The starting design is an antibody Fv directed at a DUF3293 domain-containing protein from Acetobacteraceae, possibly a single domain of it. Its heavy chain (HC) meets an acidic loop, and its light chain (LC) lies across the neighboring strands. All structures and outcomes here are computed predictions, not measurements.

Target sequence: MVAAAQRWRAAYAATTYRARYRGRRVAVRLGQRGPGWVGQGAFVTGWNPRSVVQGRPANHRAQARLRAVLRGQGLRLAEGFGQPDDDHPGEPMLLAFPLRPALAARIGRAFRQNAVLLVAPRRPARLLWLR

Starting design: VH: EVQLQESGPSLVKPSQTLSLTCSVTGDSITKGAWSWIRKFPGNKLEYMGYISSDGNTYYHPSLKSRISITRDTSKNQYYLQLNSVTTEDTATYYCARRRYFYWGQGTSVTVSS VL: DIVLTQSPATLSVTPGDSVSLSCRASQSVFLALHWYQQKSHESPRLLIKYIDVLESGIPSRFSGSGSGTDFTLSINSVETEDFGMYFCQQMGQYLSTFGGGTKLEIK

Numbering runs sequentially along each chain rather than by an antibody scheme, and residues without an HC or LC label belong to the target.

HC R97 and HC R99, in CDR-H3, form salt bridges with D87 of the acidic loop, while HC R98 hydrogen-bonds to its backbone. In CDR-L1, LC F30 rests against W47, H60 and P92, and LC L31 and LC A32 lie on F81. In CDR-L2, LC D52 pairs with R20 and R25.

The first candidate combines HC A33V, HC R99K, LC D52V and LC Y94K. The backbone of HC A33 hydrogen-bonds to D87, HC R99 contacts Q83, D85 and D87, LC D52 holds R20 and R25, and LC Y94 leans on P89. The candidate underperforms the starting design by a wide margin in silico and is dropped. Its placement on the target is too uncertain to describe new contacts. Valine cannot replace an aspartate's salt bridges, which may contribute, but no single mutation can be blamed.

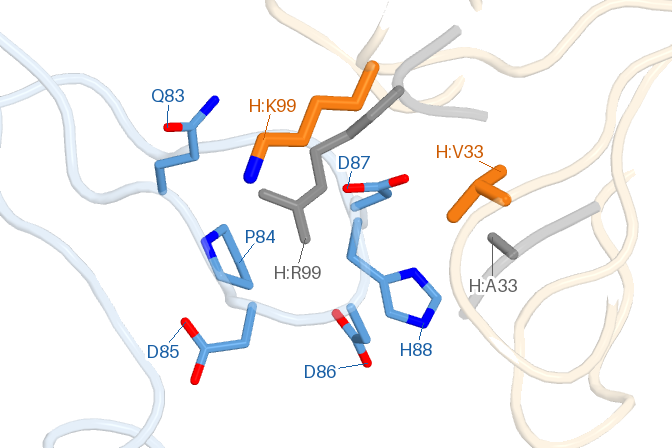
HC R99K and HC A33V near target residues Q83 to H88, with old side chains in gray, new ones in orange and target residues in blue. Each close-up shows one of several predicted models, with close polar atoms joined by dashes; the description keeps to bonds found in a majority of the models.

HC G32K changes a CDR-H1 glycine that only grazes D86 and D87. The mutation is predicted to be helpful, and this becomes the best design so far. The lysine lies against D87, and LC L31 picks up a contact with A19. A long, positive side chain plausibly suits this acidic loop by adding both surface and complementary charge, although no salt bridge appears.

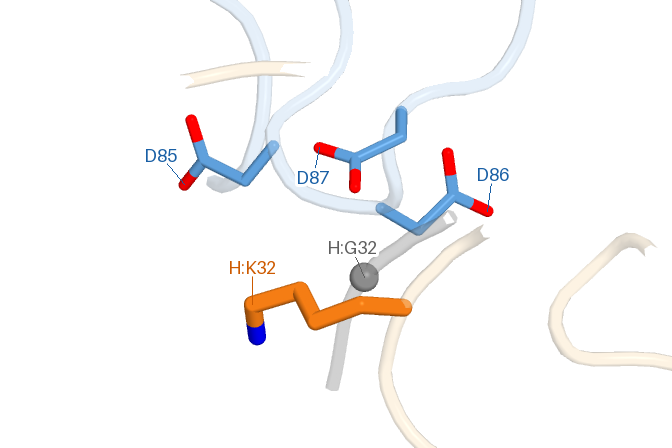
HC G32K beside target residues D85, D86 and D87.

Next comes LC G92L, in CDR-L3, where the glycine makes only slight contact with R56. This candidate strongly outperforms the best design so far in silico and replaces it. The leucine settles against W47 and P92, which LC F30 also touches. The likely benefit is covering nonpolar surface that glycine left open. The predicted gain comes even though LC S28 loses a backbone hydrogen bond to R56, LC L31 leaves A19, and LC K49 ends up near the similarly charged R18.

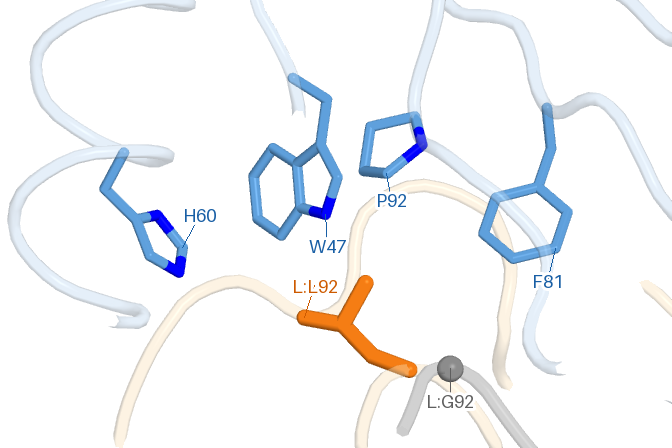
LC G92L with target residues W47, H60, F81 and P92.

On the design carrying HC K32 and LC L92, a candidate tries HC D54R, HC Y100L, LC F30S and LC Y94P. Neither HC residue has a persistent target contact, while LC F30 touches W47, H60 and P92, and LC Y94 touches the target's V53 and P89. Together the mutations are predicted to be harmless but no improvement, and they are not kept. The new HC residues also stay clear of the target. LC S30 retains P92 and hydrogen-bonds to the G80 backbone, and LC P94 retains only P89. Several other contacts disappear, including that of LC L92 with W47, while LC L31 regains A19. Gains and losses may cancel, but the contacts do not clearly explain the even result.

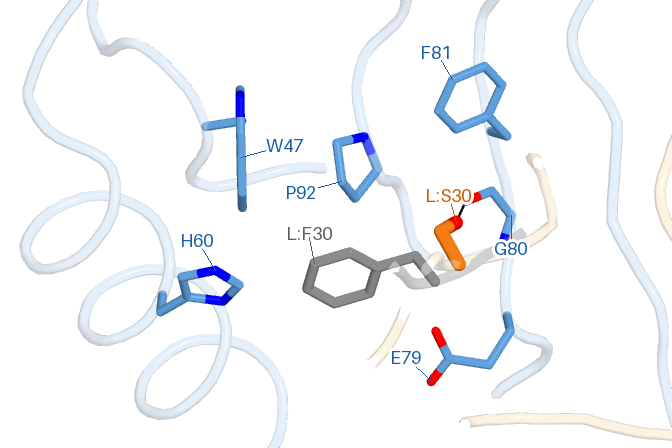
LC F30S among target residues W47, H60, E79, G80, F81 and P92.

LC F30H changes the phenylalanine on W47, H60 and P92 by itself. It is predicted to be harmful, so the phenylalanine stays. Histidine keeps P92 and hydrogen-bonds to E79, but gives up W47 and H60. LC L92 also loses W47, LC Q27 no longer lies against R56, and LC Y94 loses the target's V53. A more polar ring may fit this patch less well. However, the serine candidate shed much the same contacts with no net penalty, so either its other changes compensated or the cost is particular to histidine.

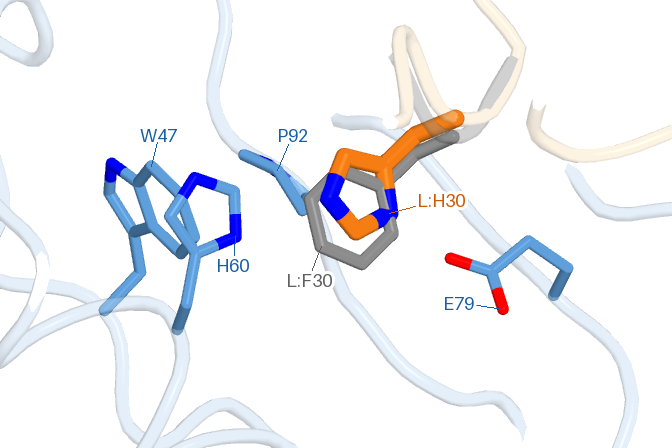
LC F30H with target residues W47, H60, E79 and P92.

HC A33Y enlarges a CDR-H1 alanine that touches D87 and hydrogen-bonds to it through the backbone. In silico, the candidate is level with the best design so far and is set aside. Tyrosine preserves the backbone bond, spreads over D86, D87 and H88, and hydrogen-bonds to H88. HC K32 gains D86 and LC Q93 gains W47, but HC S53 loses its hydrogen bond to D86. There seems to be room for a ring here, though the added contact alone brings no predicted benefit.

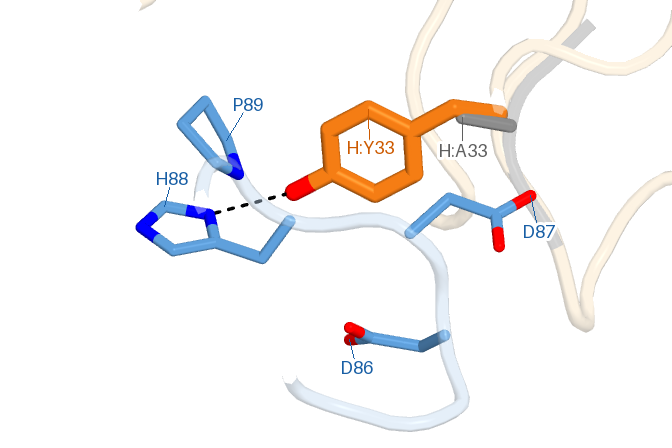
HC A33Y next to target residues D86, D87, H88 and P89.

Another candidate joins HC A33Y with HC S53N, LC V53E and LC Q93S. Beforehand, HC A33 sits on D87 and HC S53, in CDR-H2, hydrogen-bonds to D86. LC V53 just brushes R18 and R25, and LC Q93 just brushes R56. The combination outperforms the best design so far in silico, and all four mutations carry forward. HC Y33 now reaches P89 as well as D86, D87 and H88, and HC N53 hydrogen-bonds to D86. LC E53 forms a salt bridge with R18, LC S93 hydrogen-bonds to R56, and HC R97 gains a bond to the D85 backbone. Asparagine may let the D86 bond coexist with the tyrosine, but these changes arrive together and none can take the credit.

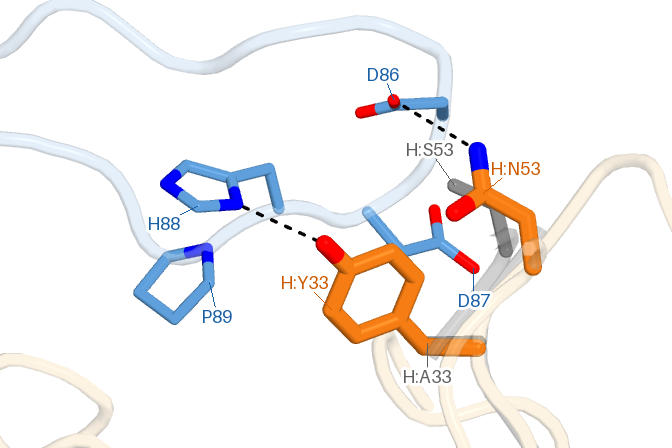
HC A33Y and HC S53N alongside target residues D86, D87, H88 and P89.

From this design, LC A32G removes the methyl group that rests on F81. The candidate underperforms in silico, and alanine is retained. Glycine makes no lasting target contact, and its neighbor LC L31 loses A19. The methyl probably fills a small space against the aromatic ring, and glycine may also make CDR-L1 more flexible.

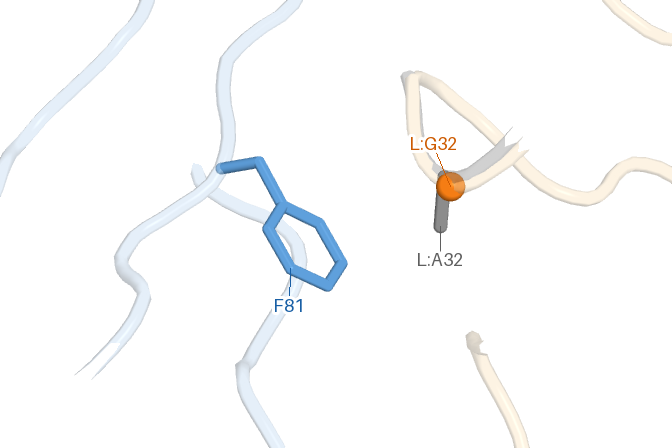
LC A32G beside target residue F81.

HC R99P replaces the arginine that lies along Q83 and D87 and forms a salt bridge with D87. This mutation is predicted to be harmful and is discarded. Proline has no steady hold on the target. HC K32 and HC Y33 also lose interactions with D87, and HC R97 loses its bond to the D85 backbone. The spread of these losses suggests that a short, backbone-constraining residue disturbs how the HC meets the whole loop.

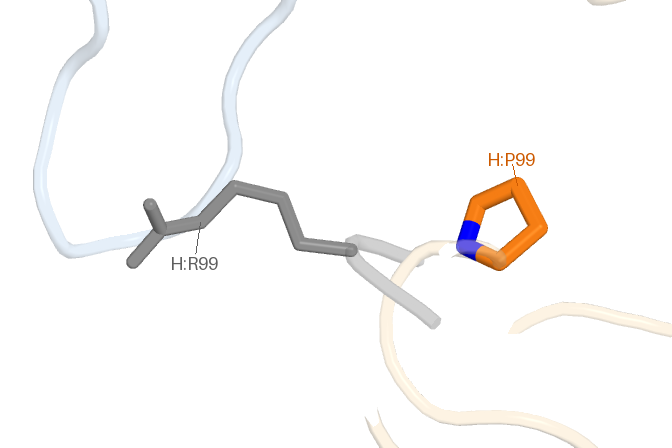
HC R99P, with the old binder laid onto the new pose and no target residue close enough to draw.

LC S28G alters a CDR-L1 serine that hardly reaches H60. The predicted effect is neutral, and the serine stays. Glycine is just as marginal against H60, and the only loss elsewhere is the contact between HC Y33 and P89. This side chain appears to contribute little.

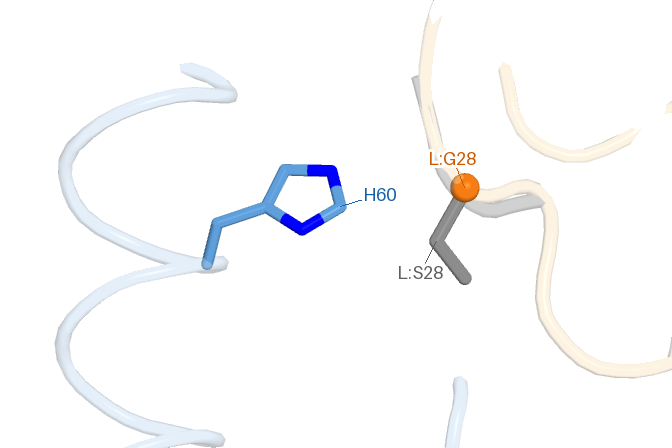
LC S28G near target residue H60.

LC E53V restores the original valine in place of the glutamate paired with R18. The reversion is predicted to be harmless, but with no gain the best design so far keeps its glutamate. Valine again only skims R18 and R25. The salt bridge therefore seems dispensable, perhaps because water competes for the charges, and it is unlikely to explain the earlier combination's advantage on its own.

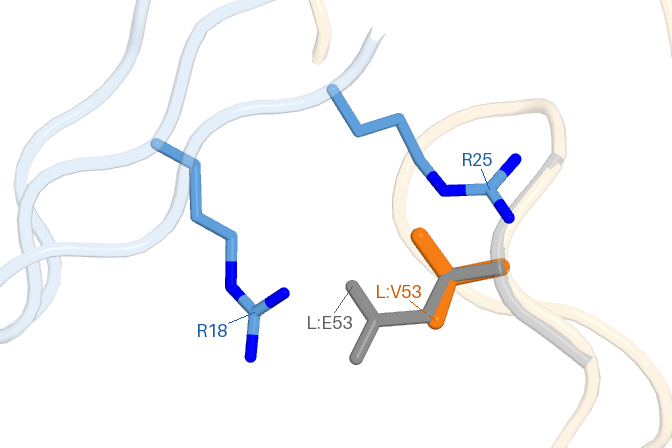
LC E53V with target residues R18 and R25.

HC R99Y returns to the arginine that contacts Q83 and pairs with D87. The candidate neither outperforms nor underperforms in silico, and arginine remains. Tyrosine loses the salt bridge but still lies against Q83 and D87. Taken with the proline result, this suggests that reaching those residues with an ordinary backbone matters more here than charge. Lysine, tried only alongside other mutations, cannot be judged separately.

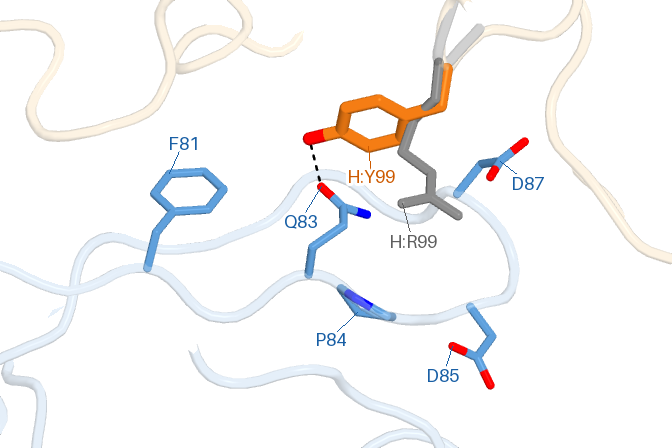
HC R99Y among target residues F81, Q83, P84, D85 and D87.

HC K31S shortens a CDR-H1 lysine that has only a glancing contact with D86. Predicted binding is essentially unchanged, and the mutation is not adopted. Serine is equally peripheral, and HC K32 loses a hydrogen bond to the D85 backbone at no evident cost. Being near the acidic loop is apparently not enough to make a positive charge useful.

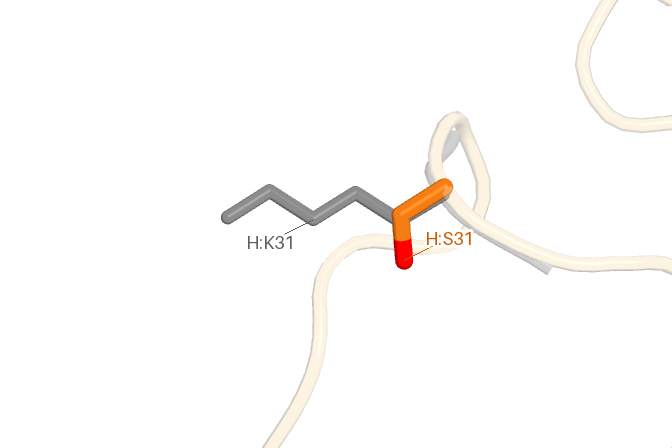
HC K31S, with no target residue close enough to draw.

A further candidate combines HC Y33F, HC R97G, LC L31M and LC L92F. HC Y33 covers D86 through P89, and HC R97 bonds to D85 and D87. LC L31 spans R18 to R20 and E79 to F81, while LC L92 sits on W47 and P92. The set is predicted to be very harmful and is rejected. HC F33 loses P89 and the hydrogen bond to H88, HC G97 has no stable contact, and HC K32 lets go of D85, D86 and D87. LC M31 loses A19 and E79, whereas LC F92 adds R56 and F81. A loosened grip on the acidic loop is a plausible cause, with the loss of the arginine a suspect, but no variant isolates it.

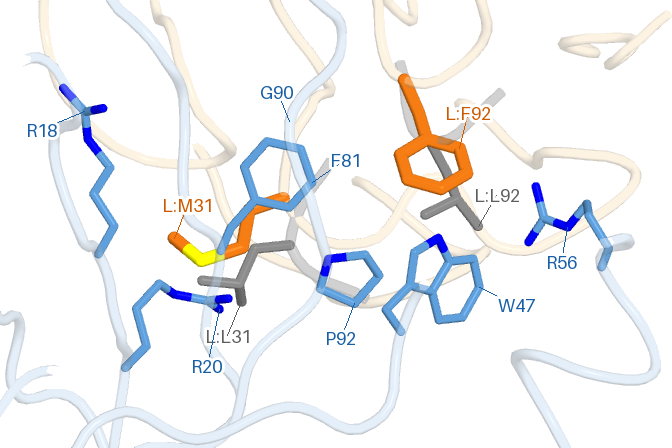
LC L31M and LC L92F with target residues R18, R20, W47, R56, F81 and P92.

The best design overall carries HC G32K, HC A33Y, HC S53N, LC V53E, LC G92L and LC Q93S. It far outperforms the starting design in silico, and its interface is predicted with confidence.

Final design: VH: EVQLQESGPSLVKPSQTLSLTCSVTGDSITKKYWSWIRKFPGNKLEYMGYISNDGNTYYHPSLKSRISITRDTSKNQYYLQLNSVTTEDTATYYCARRRYFYWGQGTSVTVSS VL: DIVLTQSPATLSVTPGDSVSLSCRASQSVFLALHWYQQKSHESPRLLIKYIDELESGIPSRFSGSGSGTDFTLSINSVETEDFGMYFCQQMLSYLSTFGGGTKLEIK

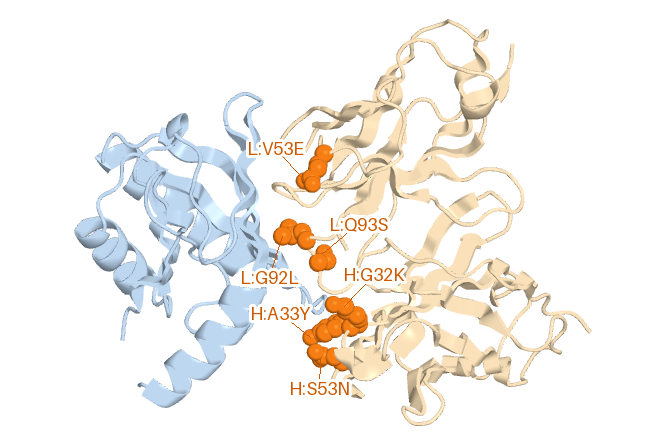
The final complex, with the target in pale blue, the binder in pale orange and side chains that differ from the start as orange spheres.

The predictions favor a binder that covers the target's nonpolar surface while holding its acidic loop. The clearest preference is for leucine over glycine at LC 92, against W47 and P92. Nearby, phenylalanine does better than histidine at LC 30, and alanine does better than glycine at LC 32, against F81.

At the acidic loop, the predictions favor lysine over glycine at HC 32 and a large side chain, arginine or tyrosine, at HC 99. HC Y33, HC N53 and LC S93 are supported only as part of a combination. HC R97 on D87, LC D52 on R20 and R25, and LC L31 across the strands look worth keeping, although each was replaced only within a group that fared much worse.

LC 28, LC 53 and HC 31 tolerate the substitutions tried. The predictions argue against proline at HC 99, against giving up several charged anchors at once, and against assuming that an extra contact or salt bridge will improve a design.